# A nanobody against a Runella rhodanese-like protein

The target, a rhodanese-like domain-containing protein from Runella (possibly one domain of it): MKNSLFLLGFIFGLGACSSGQKAQTIDAKTFQNLIDTLPDEVVVDVRTGPELVGGVIPQAIHMDYNGPDFEKQIAKLDKNKPVLVYCATGGRSASAGELLLEKGFKKVYNLDGGLNGWRAAGYSTAIVAQ

The starting nanobody: QVQLQESGGGLVQAGDSLRLSCAASGRTFRIHLMGWFRQAPGKEREFVAASDSNTYYADSVKGRFTISRNNAKNTVYLQMNSLKPEDTAVYYCVALVYESGSGPFSRVSDVYWGQGTQVTVSS

Modelled complex:
Amino acid sequence: MKNSLFLLGFIFGLGACSSGQKAQTIDAKTFQNLIDTLPDEVVVDVRTGPELVGGVIPQAIHMDYNGPDFEKQIAKLDKNKPVLVYCATGGRSASAGELLLEKGFKKVYNLDGGLNGWRAAGYSTAIVAQ
Amino acid sequence: QVQLQESGGGLVQAGDSLRLSCAASGRTFRIHLMGWFRQAPGKEREFVAASDSNTYYADSVKGRFTISRNNAKNTVYLQMNSLKPEDTAVYYCVALVYESGSGPFSRVSDVYWGQGTQVTVSS
């Protein structure tokens, strides 16, 4: 007498839905050139609030990557405009760039070495003191 | 223009407590962050504590200092417990102001400093 029993598990194969793209990590010279030449870019400082007291890249807007509202804040940005992101050393901003790409942003650039590298390369910051 | 007025500094013994206050006046509606930096003689100004939607502490003061803020009064406080001689410095209040940019985004427009208040901790 025959014994044939196939237990077919249904495997719903979904294709991998991974974003394989990382933000381009660029040096201070290239970062400054993009600020100067792009018409509608957004420069985003992802440091903590106290870190801004010592200066920011001119025209930067602030969105603390470790803050509770970061994802709500980036949702207000136009995903078709270039985003130039930086932090103190480049670590937080690399992670922020990855999240921006996951959320459908088209062009994301990370500052290599962060604001520390920016200053070491001789580029200016805006510091407003009374 | 924002003006910052510190109070509460003084001379104390190691192990004592002090409470610093800083009241902001003027066009205060765009103040995002208030906090404290300090400068000991011969040293650079260093971060102590700050408050925006979060609180922040330098490692050297964690567990001893507590920042608090009364937004209705535009006032920030620094409770300094278990003071050490190493805490001797001029303490400066700071306020970070954002401007309205085009659209909903915040851009740093100004940083304001107080005149400073001396804290001296004798051994």
């Amino acid at each position: 007498m025959k014994n044939s029993l196939f237990l077919l598990g249904f495997i719903f194969g979904l294709g991998a839905c991974s974003s394989g793209q990382k933000a381009q990590t660029i040096d201070a010279k290239t970062f400054q050139n993009l600020i100067d030449t792009l018409p509608d870019e957004v420069v985003v400082d992802v440091r903590t609030g106290p870190e801004l007291v010592g200066g920011v890249i001119p025209q930067a807007i602030h969105m603390d990557y470790n803050g509770p509202d970061f994802e709500k804040q980036i949702a207000k940005l136009d995903k078709n405009k270039p985003v130039l992101v930086y932090c103190a050393t480049g670590g937080r901003s690399a992670s922020a760039g990855e999240l921006l790409l996951e959320k459908g942003f088209k062009k994301v650039y990370n500052l290599d070495g962060g604001l520390n590298g920016w200053r070491a390369a001789g580029y200016s910051t805006a510091i407003v003191a009374q | 223009q924002v003006q910052l007025q510190e109070s509460g500094g003084g001379l104390v013994q190691a192990g004592d407590s002090l409470r610093l206050s800083c009241a902001a006046s003027g066009r205060t509606f765009r103040i995002h962050l208030m906090g404290w930096f300090r400068q000991a003689p011969g040293k650079e100004r260093e971060f102590v504590a700050a408050s925006d939607s979060n609180t922040y502490y330098a490692d050297s003061v964690k567990g001893r200092f507590t920042i608090s803020r009364n937004n209705a009064k535009n006032t920030v406080y620094l409770q300094m417990n278990s003071l050490k001689p190493e805490d001797t410095a001029v303490y400066y209040c700071v306020a970070l102001v954002y401007e309205s940019g085009s659209g909903p985004f915040s851009r740093v427009s100004d940083v304001y400093w107080g005149q400073g208040t001396q804290v001296t901790v004798s051994s």

The site centred on the target's helical Gly49, Pro50, Leu52 and Val53, which the nanobody covered with Leu33, Phe37, Phe47, Ala50, Tyr56, Val94, Leu96, Val108, Val111 and Trp113. The nanobody's CDR3 loop also reached the target's Ile61–Met63 strand, Lys76, Leu77 and Val128. Numbering is sequential along each chain rather than by an antibody scheme.

All structures and binding outcomes here were computed, and none was confirmed by measurement.

## 1. Leucine 33 to phenylalanine, leucine 96 to methionine, valine 111 to threonine

For binding, these changes were predicted to be strongly detrimental. Phe33 in CDR1 added contact with the target's Val53, and Met96 kept its partners. Thr111 made extra hydrogen bonds but left Val53, as did the nanobody's Val94. Weaker hydrophobic cover may have mattered, though no change was isolated.

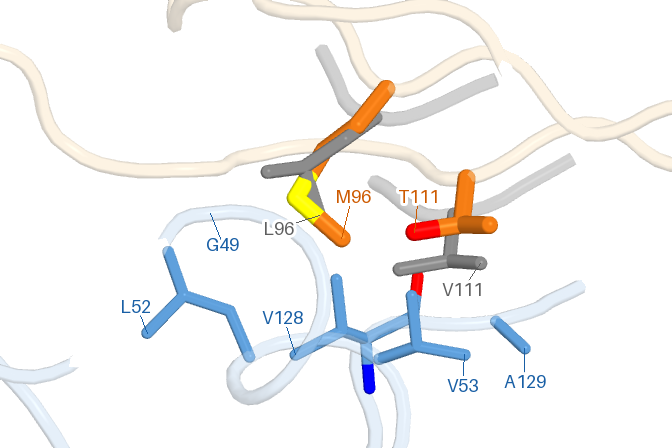
Valine 111 to threonine and leucine 96 to methionine near the target's Leu52, Val53 and Val128, with old side chains gray, new ones orange and target residues blue. Only one of the repeated predictions is pictured each time, with dashes for its possible hydrogen bonds; only those that persist from model to model count as bonds in the text.

## 2. Tyrosine 98 to leucine

For this mutant, predicted binding strength grew. Tyr98 in CDR3 had rested against the target's Leu52 and His62, hydrogen-bonding to the latter, whereas Leu98 made no lasting contact. The nanobody's Ser106 lost its bond to His62, but His32, Tyr56 and Val108 gained bonds to the target's His62, Asp64 and Ala60, respectively. Removing the ring perhaps let the loops settle better. This became the current lead.

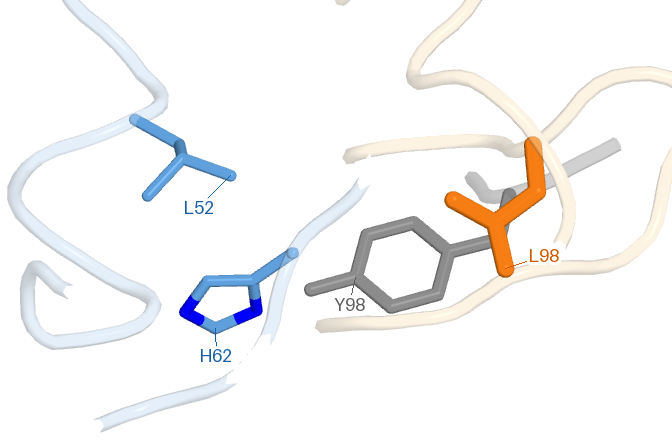
Tyrosine 98 to leucine beside the target's Leu52 and His62.

## 3. Asparagine 54 to arginine, phenylalanine 105 to glycine

Our calculations indicated that this pair favored complex formation. Arg54 in CDR2 turned a glancing contact into a salt bridge with the target's Asp64. Gly105 gave up phenylalanine's packing against the target's Ile61, Met63, Lys76 and Leu77. The three hydrogen bonds gained in mutant 2 disappeared, while the nanobody's Ser106 regained its backbone bond to the target's His62. Both changes were carried forward, their separate contributions unresolved.

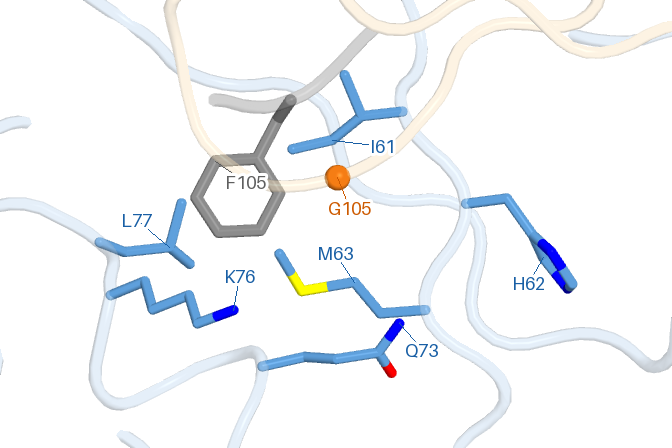
Phenylalanine 105 to glycine beside the target's Ile61, Met63, Lys76 and Leu77.

## 4. Glycine 101 to isoleucine, proline 104 to alanine, aspartate 110 to glycine

These CDR3 changes were predicted to benefit binding. Position 101 made no steady contact before or after, and Gly110 only grazed the target's Val128. Ala104 kept proline's contact with the target's Lys76 but lost Met63 and Leu77. The nanobody's Arg54 gained a hydrogen bond to the backbone of the target's Asn66. These contacts hardly explained the gain, but all three changes joined the current lead.

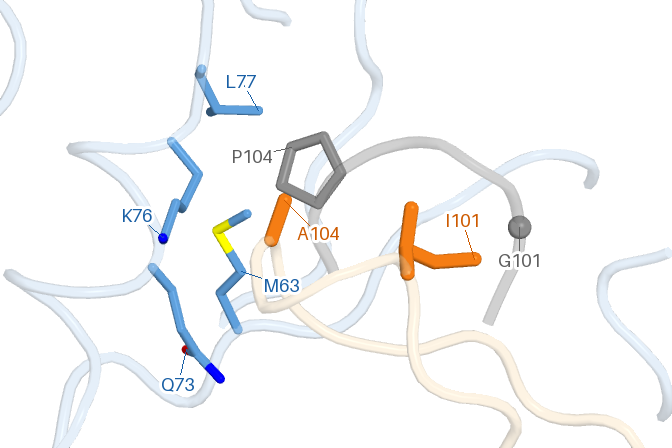
Proline 104 to alanine and glycine 101 to isoleucine, with the target's Met63, Lys76 and Leu77.

## 5. Arginine 54 to histidine, glycine 103 to serine, alanine 104 to proline

Modelled binding strength shrank sharply for this mutant. His54 exchanged arginine's salt bridge and hydrogen bond for packing on the target's Pro68. Ser103 only brushed the target's Lys76, while Pro104 spread across Ile61, Met63, Lys76 and Leu77. That broader packing did not save the combination, which was dropped.

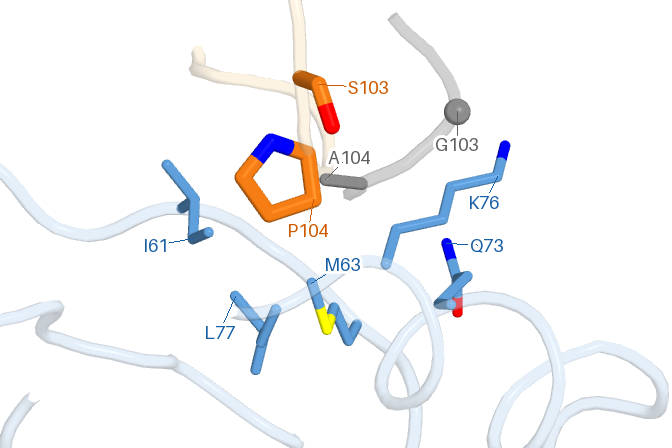
Alanine 104 to proline and glycine 103 to serine near the target's Ile61, Met63, Lys76 and Leu77.

## 6. Arginine 54 to asparagine

Our calculations indicated that this reversion was roughly neutral. Asn54 lost the bonds to the target's Asp64 and Asn66, while the nanobody's Ile101 picked up the target's Ile61. The salt bridge therefore seemed dispensable, suggesting that Gly105 had driven the gain in mutant 3. The current lead kept Arg54.

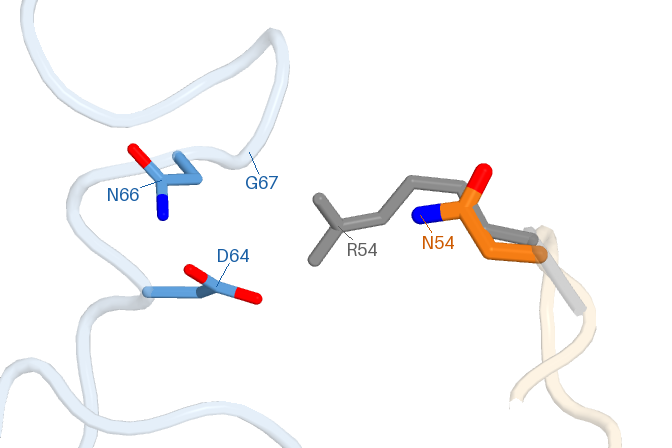
Arginine 54 to asparagine near the target's Asp64 and Asn66.

## 7. Glycine 105 to proline

As far as binding goes, this change was computed to be detrimental. Proline packed against the target's Ile61 and Met63, which glycine had only skimmed. The loop may have needed glycine's small size or backbone freedom more than that contact, and Gly105 stayed.

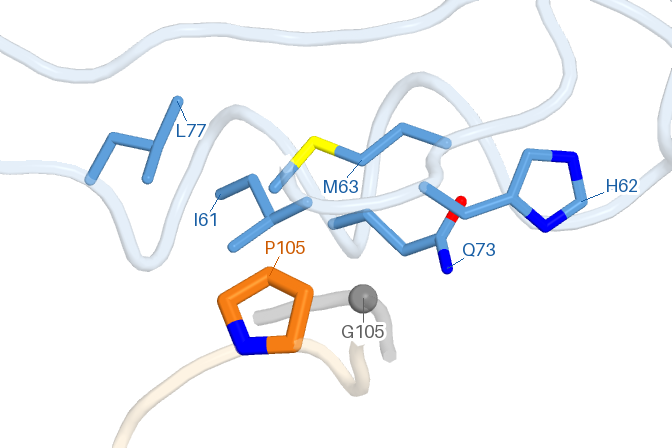
Glycine 105 to proline beside the target's Ile61, His62 and Met63.

## 8. Serine 106 to histidine

Predicted binding weakened for this mutant. Both residues made the same backbone hydrogen bond with the target's His62, so the contacts offered no explanation. The larger ring may have been awkward so close to the strand, and serine was retained.

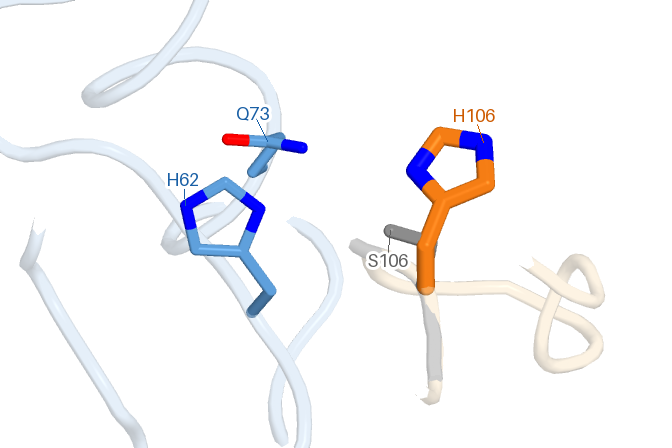
Serine 106 to histidine near the target's His62 and Gln73.

## 9. Leucine 98 to phenylalanine, glycine 103 to leucine

The calculations indicated that this pair disfavored complex formation. Phe98 firmed up a marginal contact with the target's Leu52, Leu103 scarcely reached the target's Lys76, and the nanobody's Arg54 lost its hydrogen bond. The result echoed the aromatic ring's cost in mutant 2, although losing Gly103 could equally have been responsible. Neither change was kept.

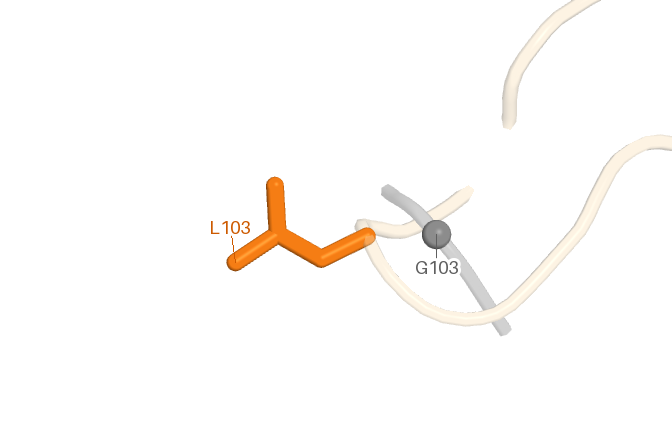
Glycine 103 to leucine, with the old binder laid onto the new pose and no target residue close enough to draw.

## 10. Glycine 103 to proline, serine 109 to leucine, glycine 110 to phenylalanine

These changes were predicted to be highly detrimental to binding. Pro103 made no stable contact. Leu109 reached the target's Gly55 and Val56 and bonded to the Val128 backbone, while Phe110 leaned on Val128. However, the pose shifted, breaking the nanobody's Ser106 bond and the packing of its Val94 and Val108. The added bulk may have displaced the loop, and the current lead stood.

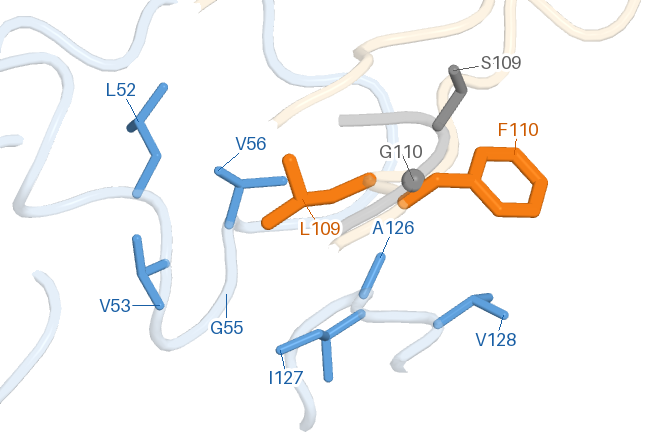
Serine 109 to leucine and glycine 110 to phenylalanine near the target's Gly55, Val56 and Val128, with the old binder laid onto the new pose.

## 11. Aspartate 52 to serine

For this mutant, computed binding strength persisted. The nanobody's Asp52, in CDR2, had only grazed the target's Gly49, and serine made no steady contact. The charge apparently mattered little, and the change was not adopted.

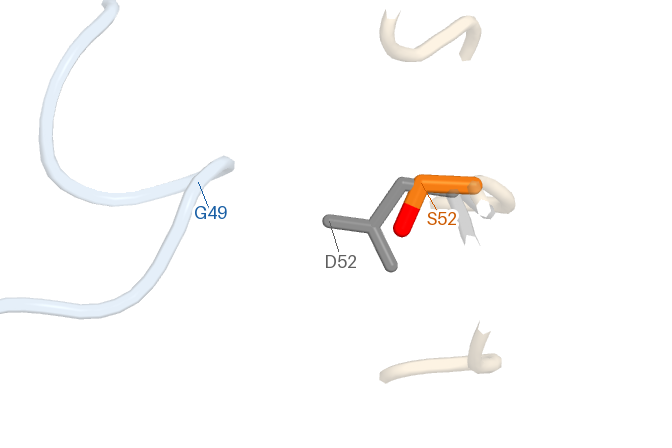
Aspartate 52 to serine near the target's Gly49.

## 12. Valine 94 to alanine

Our calculations found this change about neutral toward complex formation. Alanine largely withdrew from the target's Val53, while the nanobody's Ile101 gained contact with the target's Ile61. The other residues around Val53 probably gave enough cover. Valine stayed in the current lead.

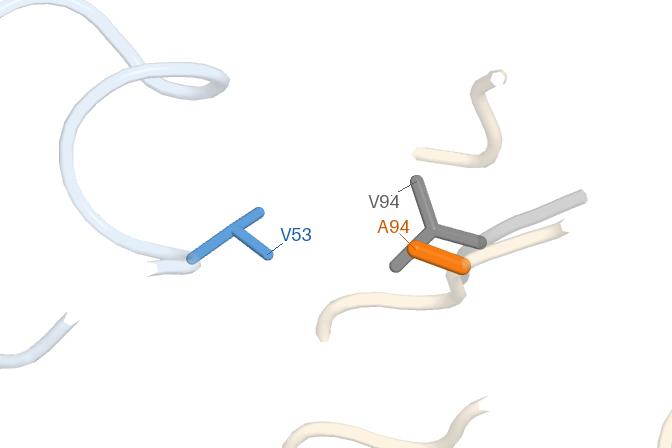
Valine 94 to alanine beside the target's Val53.

## 13. Alanine 104 to proline, glycine 105 to arginine

This pair was predicted to harm binding. Pro104 kept alanine's contact with the target's Lys76. Arg105 lay against the target's Ile61, which the nanobody's Arg107 no longer contacted. The outcome fitted a preference for a small, flexible loop here, without singling out either change, and both were discarded.

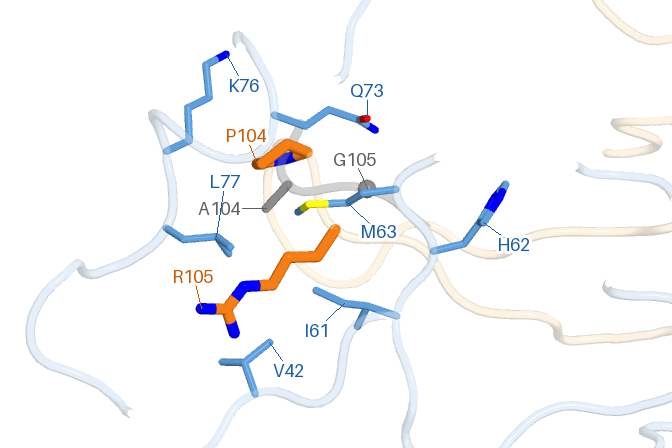
Glycine 105 to arginine and alanine 104 to proline near the target's Ile61, Met63 and Lys76.

## 14. Arginine 54 to phenylalanine

Modelled binding strength held about level. Phe54 traded the bonds to the target's Asp64 and Asn66 for packing on Pro68, much as histidine had. This tolerance suggested that mutant 5 had suffered mainly from its CDR3 changes. The current lead was unchanged.

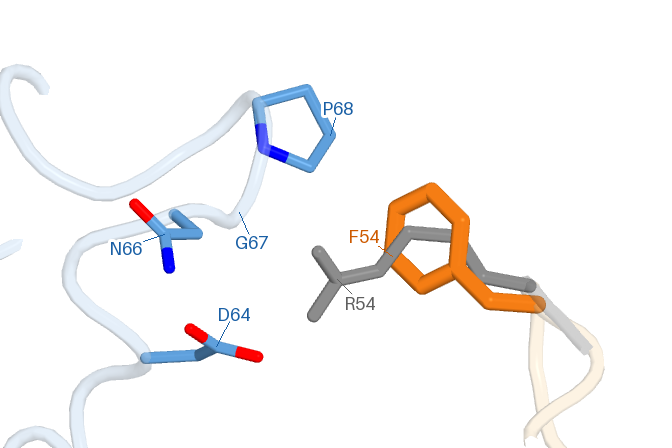
Arginine 54 to phenylalanine near the target's Asp64, Asn66 and Pro68.

## 15. Leucine 96 to glycine, valine 108 to phenylalanine

Our calculations indicated that these changes strongly disfavored complex formation. Gly96 abandoned the target's Gly49 and Leu52. Phe108 covered the target's Leu52, Val53 and Val128 but lost valine's backbone bond to Ala129, and the nanobody's Val94 and Val111 both left Val53. Opening a gap while adding bulk nearby probably disrupted the hydrophobic core, and the pair was dropped.

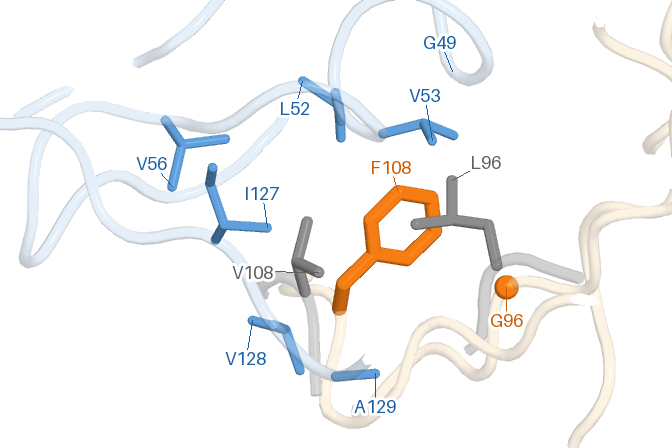
Valine 108 to phenylalanine and leucine 96 to glycine around the target's Gly49, Leu52, Val53 and Val128.

## What the predictions favor

The best design was mutant 4, carrying Arg54, Leu98, Ile101, Ala104, Gly105 and Gly110, and was predicted to bind far better than the start.

Its sequence: QVQLQESGGGLVQAGDSLRLSCAASGRTFRIHLMGWFRQAPGKEREFVAASDSRTYYADSVKGRFTISRNNAKNTVYLQMNSLKPEDTAVYYCVALVLESISGAGSRVSGVYWGQGTQVTVSS

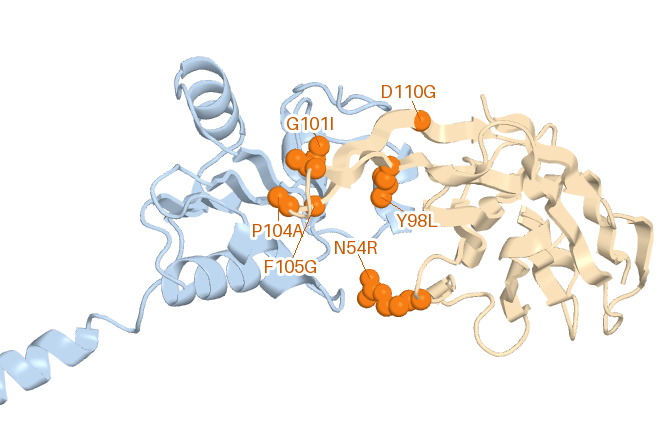
The final complex, with the target pale blue, the nanobody pale orange and side chains that differ from the start as orange spheres.

The predictions favor close hydrophobic cover of the target's Gly49, Pro50, Leu52 and Val53. The nanobody supplied this through aromatic Phe37, Phe47, Tyr56 and Trp113 and aliphatic Leu33, Ala50, Leu96, Val108 and Val111. Backbone bonds from its Ser106 and Val108 to the target's His62 and Ala129 completed the interface.

Within CDR3, they favor leucine over tyrosine at 98, glycine at 105 and serine at 106. Gly103, Ala104 and Gly110 also look worth keeping, though they were only changed in combinations. Nanobody positions 52, 54 and 94 tolerated the single changes tried. The predictions argue against remodelling the hydrophobic core and against enlarging or stiffening the loop at 103–106, even when doing so adds contacts.